Side-chain changes in a minibinder against a Paenibacillus DUF4367 protein

The target is a DUF4367 domain-containing protein from Paenibacillus, possibly represented here by a single domain. Its site comprises an exposed strand edge and a neighbouring surface of charged and aromatic side chains. All structures and outcomes below are computed predictions, and no binding has been measured.

Target sequence: MLRLSLILMLTISFLTANDLNHLRKATDFKLLLPTDSSLKQNKIEIKEPYSIELDPPIPRVRIHYFDASGQNYEFGLEEHKAAGYKVRRIKTIMDARTKTSKTEINEENFKFDLRGEKVYINGIEGRFEAWVNHDKGGYLRWIQDDTYLEMDSGVLTKQMMLDIAASLQ

Starting binder, 74 residues: MKLTADEFIELVKELFKDADIIFMTAFKEDDDYYVKAMILKRRGGKRKYKRNYTIYYDKKNDQLIIESEEDDEE

Predicted structure:
Amino acid sequence: MLRLSLILMLTISFLTANDLNHLRKATDFKLLLPTDSSLKQNKIEIKEPYSIELDPPIPRVRIHYFDASGQNYEFGLEEHKAAGYKVRRIKTIMDARTKTSKTEINEENFKFDLRGEKVYINGIEGRFEAWVNHDKGGYLRWIQDDTYLEMDSGVLTKQMMLDIAASLQ
Amino acid sequence: MKLTADEFIELVKELFKDADIIFMTAFKEDDDYYVKAMILKRRGGKRKYKRNYTIYYDKKNDQLIIESEEDDEE
């Protein structure tokens, strides 16, 4: 008998150079993409809730980079405009002992979080936060050309993440 | 009753035990503890998605405050 649920387990992975160029035209911010030659063979996925098929403007983009096999996540990149971006935050307040909770959604103005180690990307100041108990990867954040950028990795070194960040155009 | 930093970290790990927690980092700032966590959830396939969480422990009220971003189109 047909197993339609198994078919739905496959992710849609339609990212080509044309797909990324189309995305550049659809955002309300300057989409910056890494040009490092080491990424030529990486598989790329645009994450929900946005697709390259949405009509303008797309206010936020999340992109995942996998190795050439498409099985191993290497890093992710999230982007939105810095000035004037409105963040919708889901806030859950939970009693630590009973685990009872309530959830609220609030809209806030984006504000760059200054936590983390100062780093520099082509002279632009950013912030890097290493993962606890992990010798590779971290969380890199900066603003370039009024685009807020956020990169995460669990397998790249800090320097590799900085090199990729420096290649963004 | 107030949580120690270690108790807070373990509670955060328990809250996300059914998800693939990739990484977390923890800080102490002004007597508050917080964690930033990147979580890849398995939903119907091999590839997962990232959701960033910031979890604070509010000592004054003995509460965890869990924050994430919601997309405008969700």

Initially, the binder's fourth strand pairs with target Ile90, Thr92 and Met94, while its first strand rests against target Trp131. Each mutant is made from, and compared with, the best design so far, called the incumbent.

(1) The interaction made by I66V+E69K is predicted to gain strength over the starting design. Binder position 66 keeps its backbone hydrogen bond to target Thr92. In the following loop, Glu69 formed salt bridges with target Arg60 and Arg89 but lay near the acidic Glu78; Lys69 instead pairs with Glu78 and Glu150. This charge match plausibly helps, although neither change is tested alone. The binder also shifts, bringing its first strand against target Asn133. Both changes are carried forward.

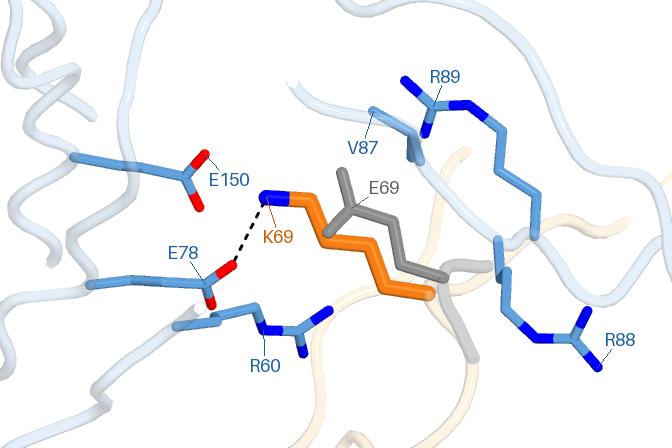
E69K near target Arg60, Glu78, Arg89 and Glu150, with the old side chain gray, the new one orange and target residues blue. Dashes in these pictures mark polar contacts in a single prediction; some don't hold up in repeat predictions, and the text doesn't count them.

(2) There is reason to expect that Y56K makes binding much stronger. Binder Tyr56, in the third strand, only grazed target Lys91, and Lys56 has no persistent partner. Elsewhere, binder Ala37, Met38 and Asn52 gain contacts with target Tyr139, Ser153 and Asp152, respectively. The benefit therefore seems indirect. This mutant becomes the incumbent.

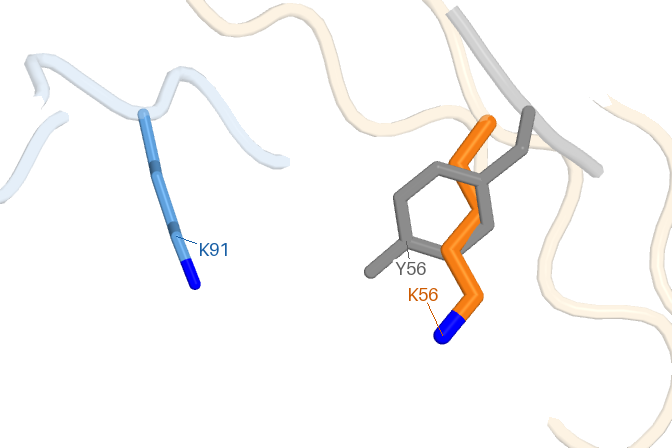
Y56K with target Lys91.

(3) In the model, F23M+D72Q engages the target less strongly than the incumbent. In the binder's first strand, Met23 touches target Trp131, His134 and Gly154, as Phe23 did. The neutral Gln72, in the terminal loop, gives up the salt bridges of Asp72 to target Arg60 and Arg62. Either the missing ring or the missing charge could be responsible.

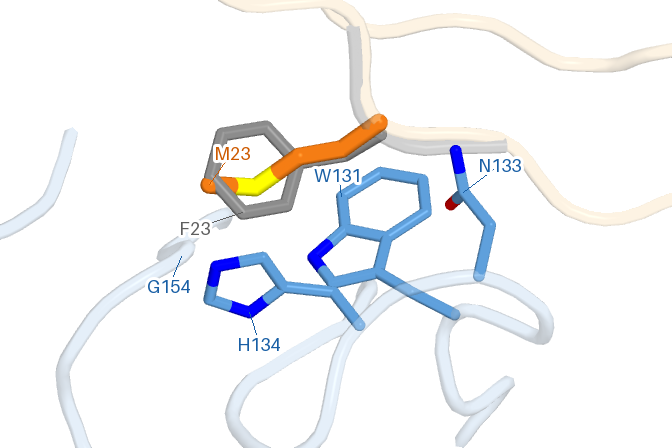
F23M among target Trp131, Asn133, His134 and Gly154.

(4) Following F23T+E67D, the binder is predicted to bind far more weakly. Threonine removes the ring lying against target Trp131, and aspartate shortens the fourth-strand side chain that formed a salt bridge with target Lys91. The mutant cannot be placed reliably, so its contacts are unknown.

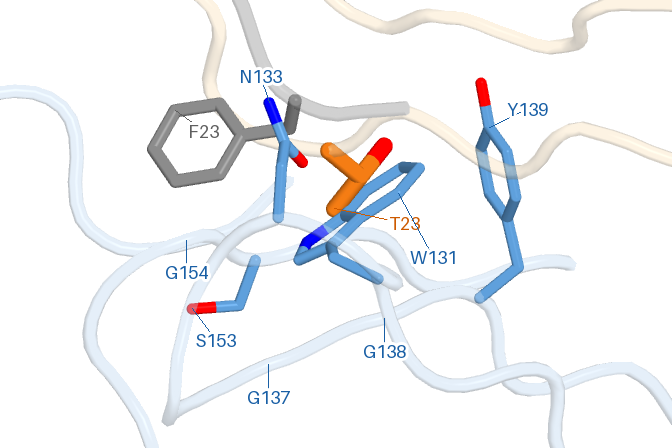
F23T laid onto the earlier design's pose, near target Trp131, Tyr139 and Gly154.

(5) Computed for D62E: much weaker binding. Binder Asp62, in the fourth strand, only brushed target Met94 and Ala96, yet lengthening it by one methylene leaves no dependable binding arrangement. The contacts do not explain this sensitivity.

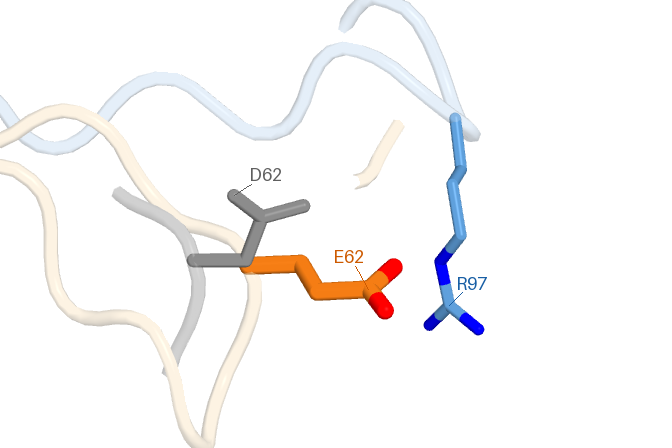
D62E with target Arg97.

(6) The modelled interaction of F23L loses much strength against the incumbent. Binder Leu23 still meets target Trp131 and His134 but no longer reaches Gly154. The same strand loses hydrogen bonds to target His134 and Ala130 and a salt bridge to Arg115. This isolated change suggests that hydrophobicity is insufficient here: the broad, flat phenyl ring may seat the whole strand.

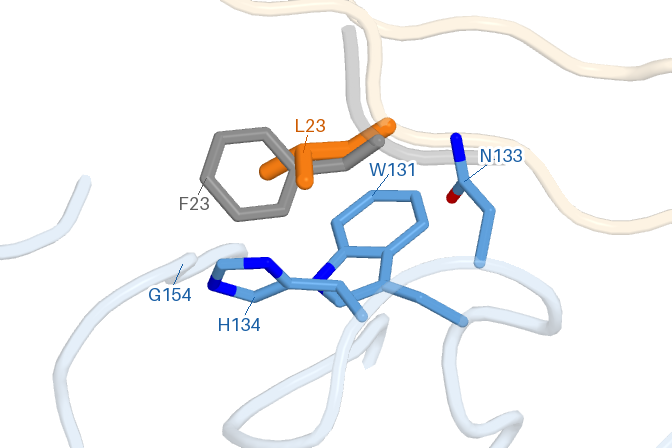
F23L among target Trp131, Asn133, His134 and Gly154.

(7) F27K is expected to make binding weaker. Binder Phe27, further along the first strand, lay against target Arg115, whereas Lys27 only skims Arg115 and Gly116. Hydrogen bonds to target Ala130 and Tyr139 also disappear, despite some new packing nearby. An aromatic face probably suits the arginine better than another positive charge does.

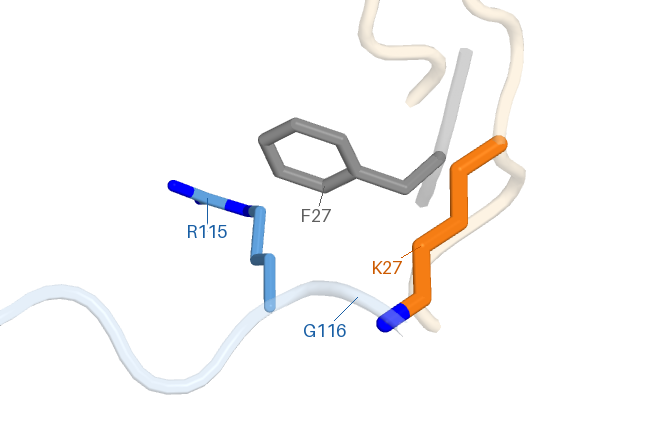
F27K beside target Arg115 and Gly116.

(8) E67A+D71S is predicted to engage the target less strongly than the incumbent. Binder Ala67 lacks the glutamate's salt bridge to target Lys91 and its packing against Arg89. In the terminal loop, Ser71 retains the backbone hydrogen bond to target Arg62 and adds contact with Arg60. Position 67 is thus the likelier cause, though the two are not separated.

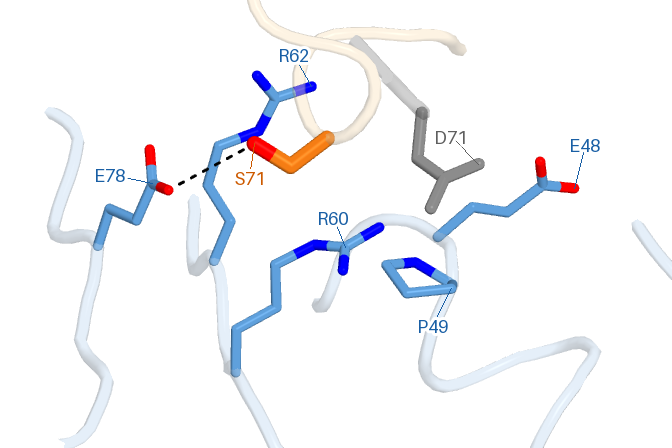
D71S near target Glu48, Arg60, Arg62 and Glu78.

(9) Following F27Y+E70P, predicted binding is weaker. Binder Tyr27 meets target Val132 in place of Arg115. Loop residue Glu70 had a salt bridge to target Arg88 and backbone hydrogen bonds to Arg88 and Arg60; Pro70 keeps only its contact with Ile90. The binder shifts, and its first strand loses backbone bonds to target Val132, Asn133 and His134. Either change could drive this movement.

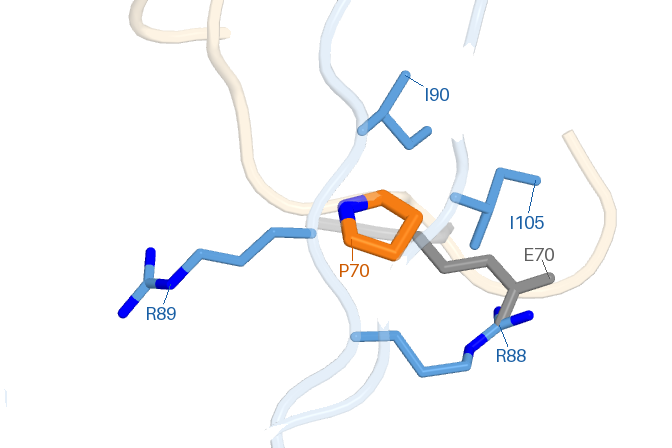
E70P near target Arg88, Arg89, Ile90 and Ile105.

(10) Computed for K48F+E67D: much weaker binding. Binder loop residue Lys48 had only marginal contacts, while Phe48 lies against target Tyr73 and bonds through its backbone to Lys47. Binder Asp67 forms a salt bridge with target Arg89 but leaves Lys91, and contacts with target Ala130, Tyr139 and Ser153 vanish. Since E67D also occurs in mutant 4, the shorter acid is suspect, although it never appears alone.

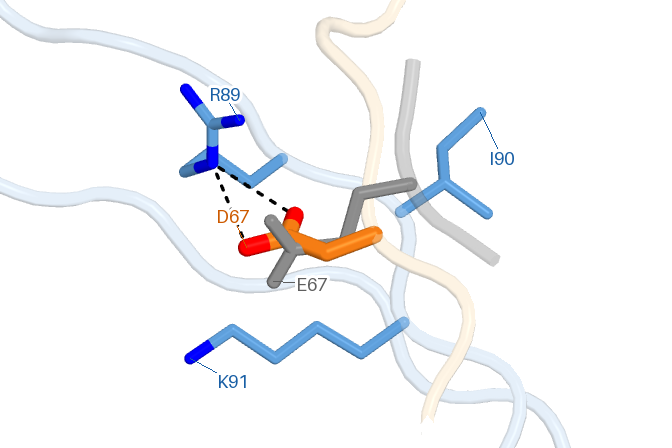
E67D beside target Arg89, Ile90 and Lys91.

(11) The interaction made by E29S+Y49E is predicted to keep about the strength of the incumbent. Ser29, in the binder's first strand, forfeits the salt bridge to target Arg115. In the third strand, Glu49 replaces a tyrosine without a steady partner and pairs with target Lys47, though it also approaches Glu45. The effects may cancel, or both may be small. The incumbent stays.

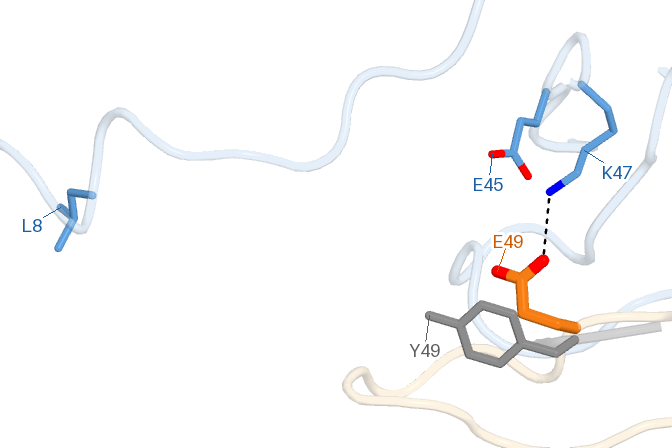
Y49E near target Leu8, Glu45 and Lys47.

(12) There is reason to expect that V66S+K69D makes binding much weaker. Binder Ser66 keeps the backbone bond to target Thr92 but loses the valine's contact with Met94. Binder Asp69 bonds through its backbone to target Arg60, but gives up the salt bridges to Glu78 and Glu150 and puts like charge near Glu78. The binder shifts. This agrees with mutant 1 in suggesting a positive charge at 69, although serine's poorer strand propensity may contribute.

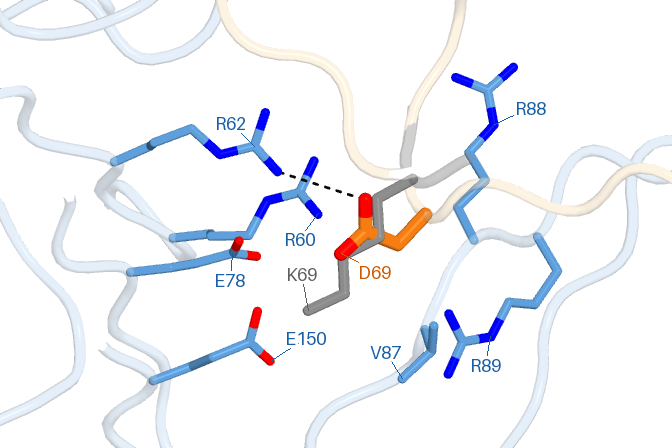
K69D near target Arg60, Arg62, Glu78 and Glu150.

(13) As modelled, M24L+F27Y engages the target far less strongly than the incumbent. Binder Met24 anchored the first strand through backbone bonds to target Val132 and Asn133, and Phe27 touched target Arg115. Neither replacement holds a lasting contact, and the binder moves. Both mutants containing F27Y shift, which casts suspicion on the added hydroxyl without clearing Leu24.

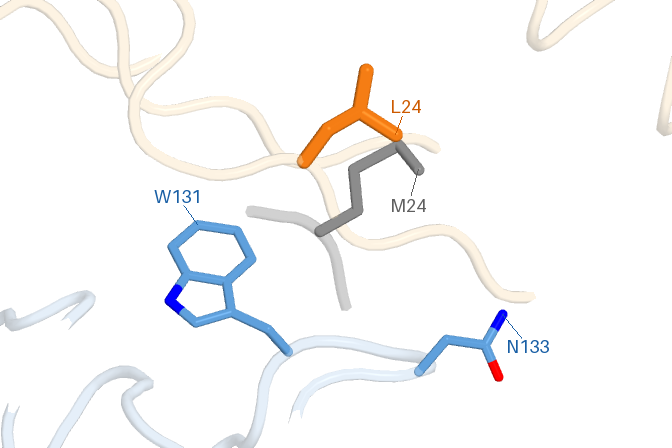
M24L beside target Trp131 and Asn133.

(14) Following R47N+E70W, predicted binding is far weaker, and no trustworthy complex emerges. Binder loop residue Arg47 only skirted target Gln71, Asn72 and Tyr73, whereas Glu70 was closely engaged with target Arg60, Arg88 and Ile90. A bulky indole may not fit there, but the asparagine could also be responsible.

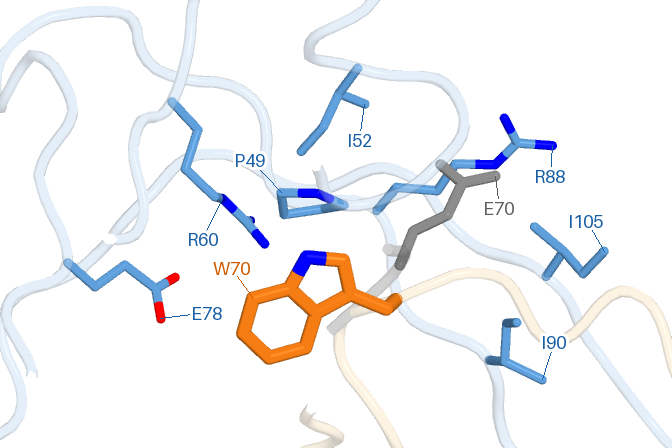
E70W near target Arg60, Arg88, Ile90 and Ile105.

(15) Computed for S68Y+E70P: tighter binding. Binder Tyr68, at the end of the fourth strand, preserves the serine's backbone bond to target Ile90 and adds side-chain packing against it. Pro70 loses the salt bridge and backbone bond to target Arg88, yet touches Arg88 and Ile90 and remains bonded to Arg60. Binder Ile21 gains contact with target His134, and binder Glu73 pairs with target Lys47. Covering the hydrophobic Ile90 plausibly helps. Proline also appears in mutant 9, so its value may depend on the accompanying change. Both changes enter the incumbent.

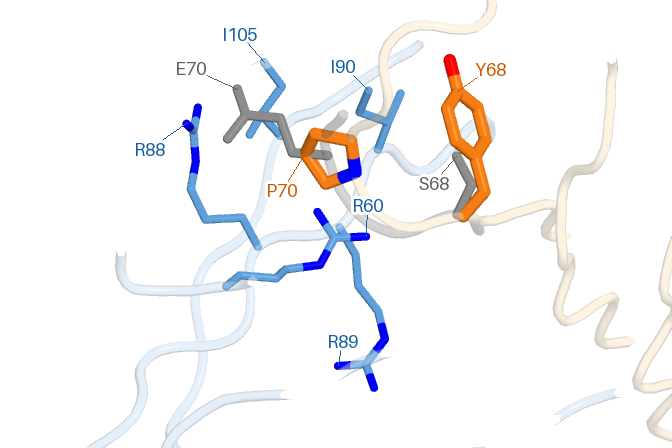
S68Y+E70P near target Arg60, Arg88, Ile90 and Ile105.

(16) The predicted interaction of K46R+Y49K loses much strength against the incumbent, with no credible placement on the target. Binder loop residue Lys46 scarcely reached target Gln71, and Tyr49 had no stable partner. Lys49 might be repelled by target Lys47, which paired with glutamate in mutant 11, but the available contacts do not establish a cause.

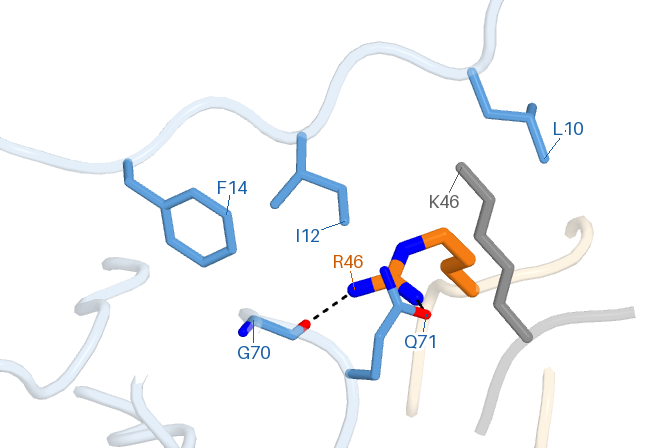
K46R with target Leu10, Ile12, Phe14, Gly70 and Gln71.

(17) I22N+D72E is expected to make binding much weaker. In the binder's first strand, Asn22 hydrogen-bonds to target Asn133 but loses the isoleucine's backbone bond to His134. The longer Glu72 lacks the aspartate's salt bridge to target Arg62 and backbone bond with Glu48, and instead brings its charge near that glutamate. Binder Glu73 also parts from target Lys47. Either change may contribute.

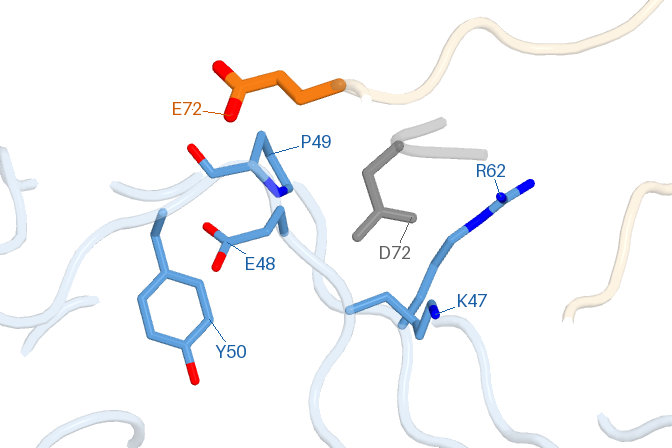
D72E near target Lys47, Glu48, Pro49 and Arg62.

The best design overall is mutant 15, carrying Y56K+I66V+S68Y+E69K+E70P. Its interface is modelled with confidence, and it is predicted to bind far more strongly than the starting design.

Final binder: MKLTADEFIELVKELFKDADIIFMTAFKEDDDYYVKAMILKRRGGKRKYKRNYTIKYDKKNDQLIVEYKPDDEE

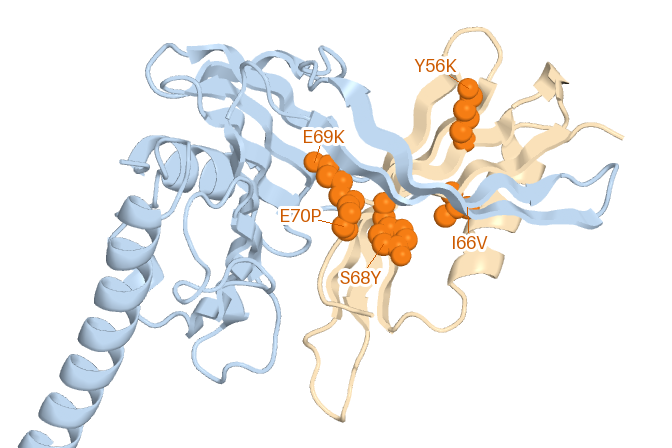
The final complex, with the target pale blue, the binder pale orange and side chains that differ from the start as orange spheres.

The predictions favor a binder that holds the target through two backbone anchors: binder positions 64, 66 and 68 along target Met94, Thr92 and Ile90, and binder positions 22 to 25 along target Ala130 to His134. Between them, binder Ala37, Met38 and Asn52 meet target Tyr139, Ser153 and Asp152. Single changes support phenylalanine at binder 23, against target Trp131, and at binder 27, against target Arg115, as well as lysine over tyrosine at binder 56 and aspartate over glutamate at binder 62.

Paired changes suggest, less firmly, a lysine at binder 69 for target Glu78 and Glu150, a full-length glutamate at 67 for target Arg89 and Lys91, and an aspartate at 72 for target Arg62. They also favor Tyr68 with Pro70 over target Ile90, and retaining binder Ile22, Met24 and Val66. The models argue against smaller side chains at binder 23, lysine or tyrosine at 27, an acid at 69 and possibly great bulk at 70. Even conservative changes at lightly contacting positions can undo the predicted interface.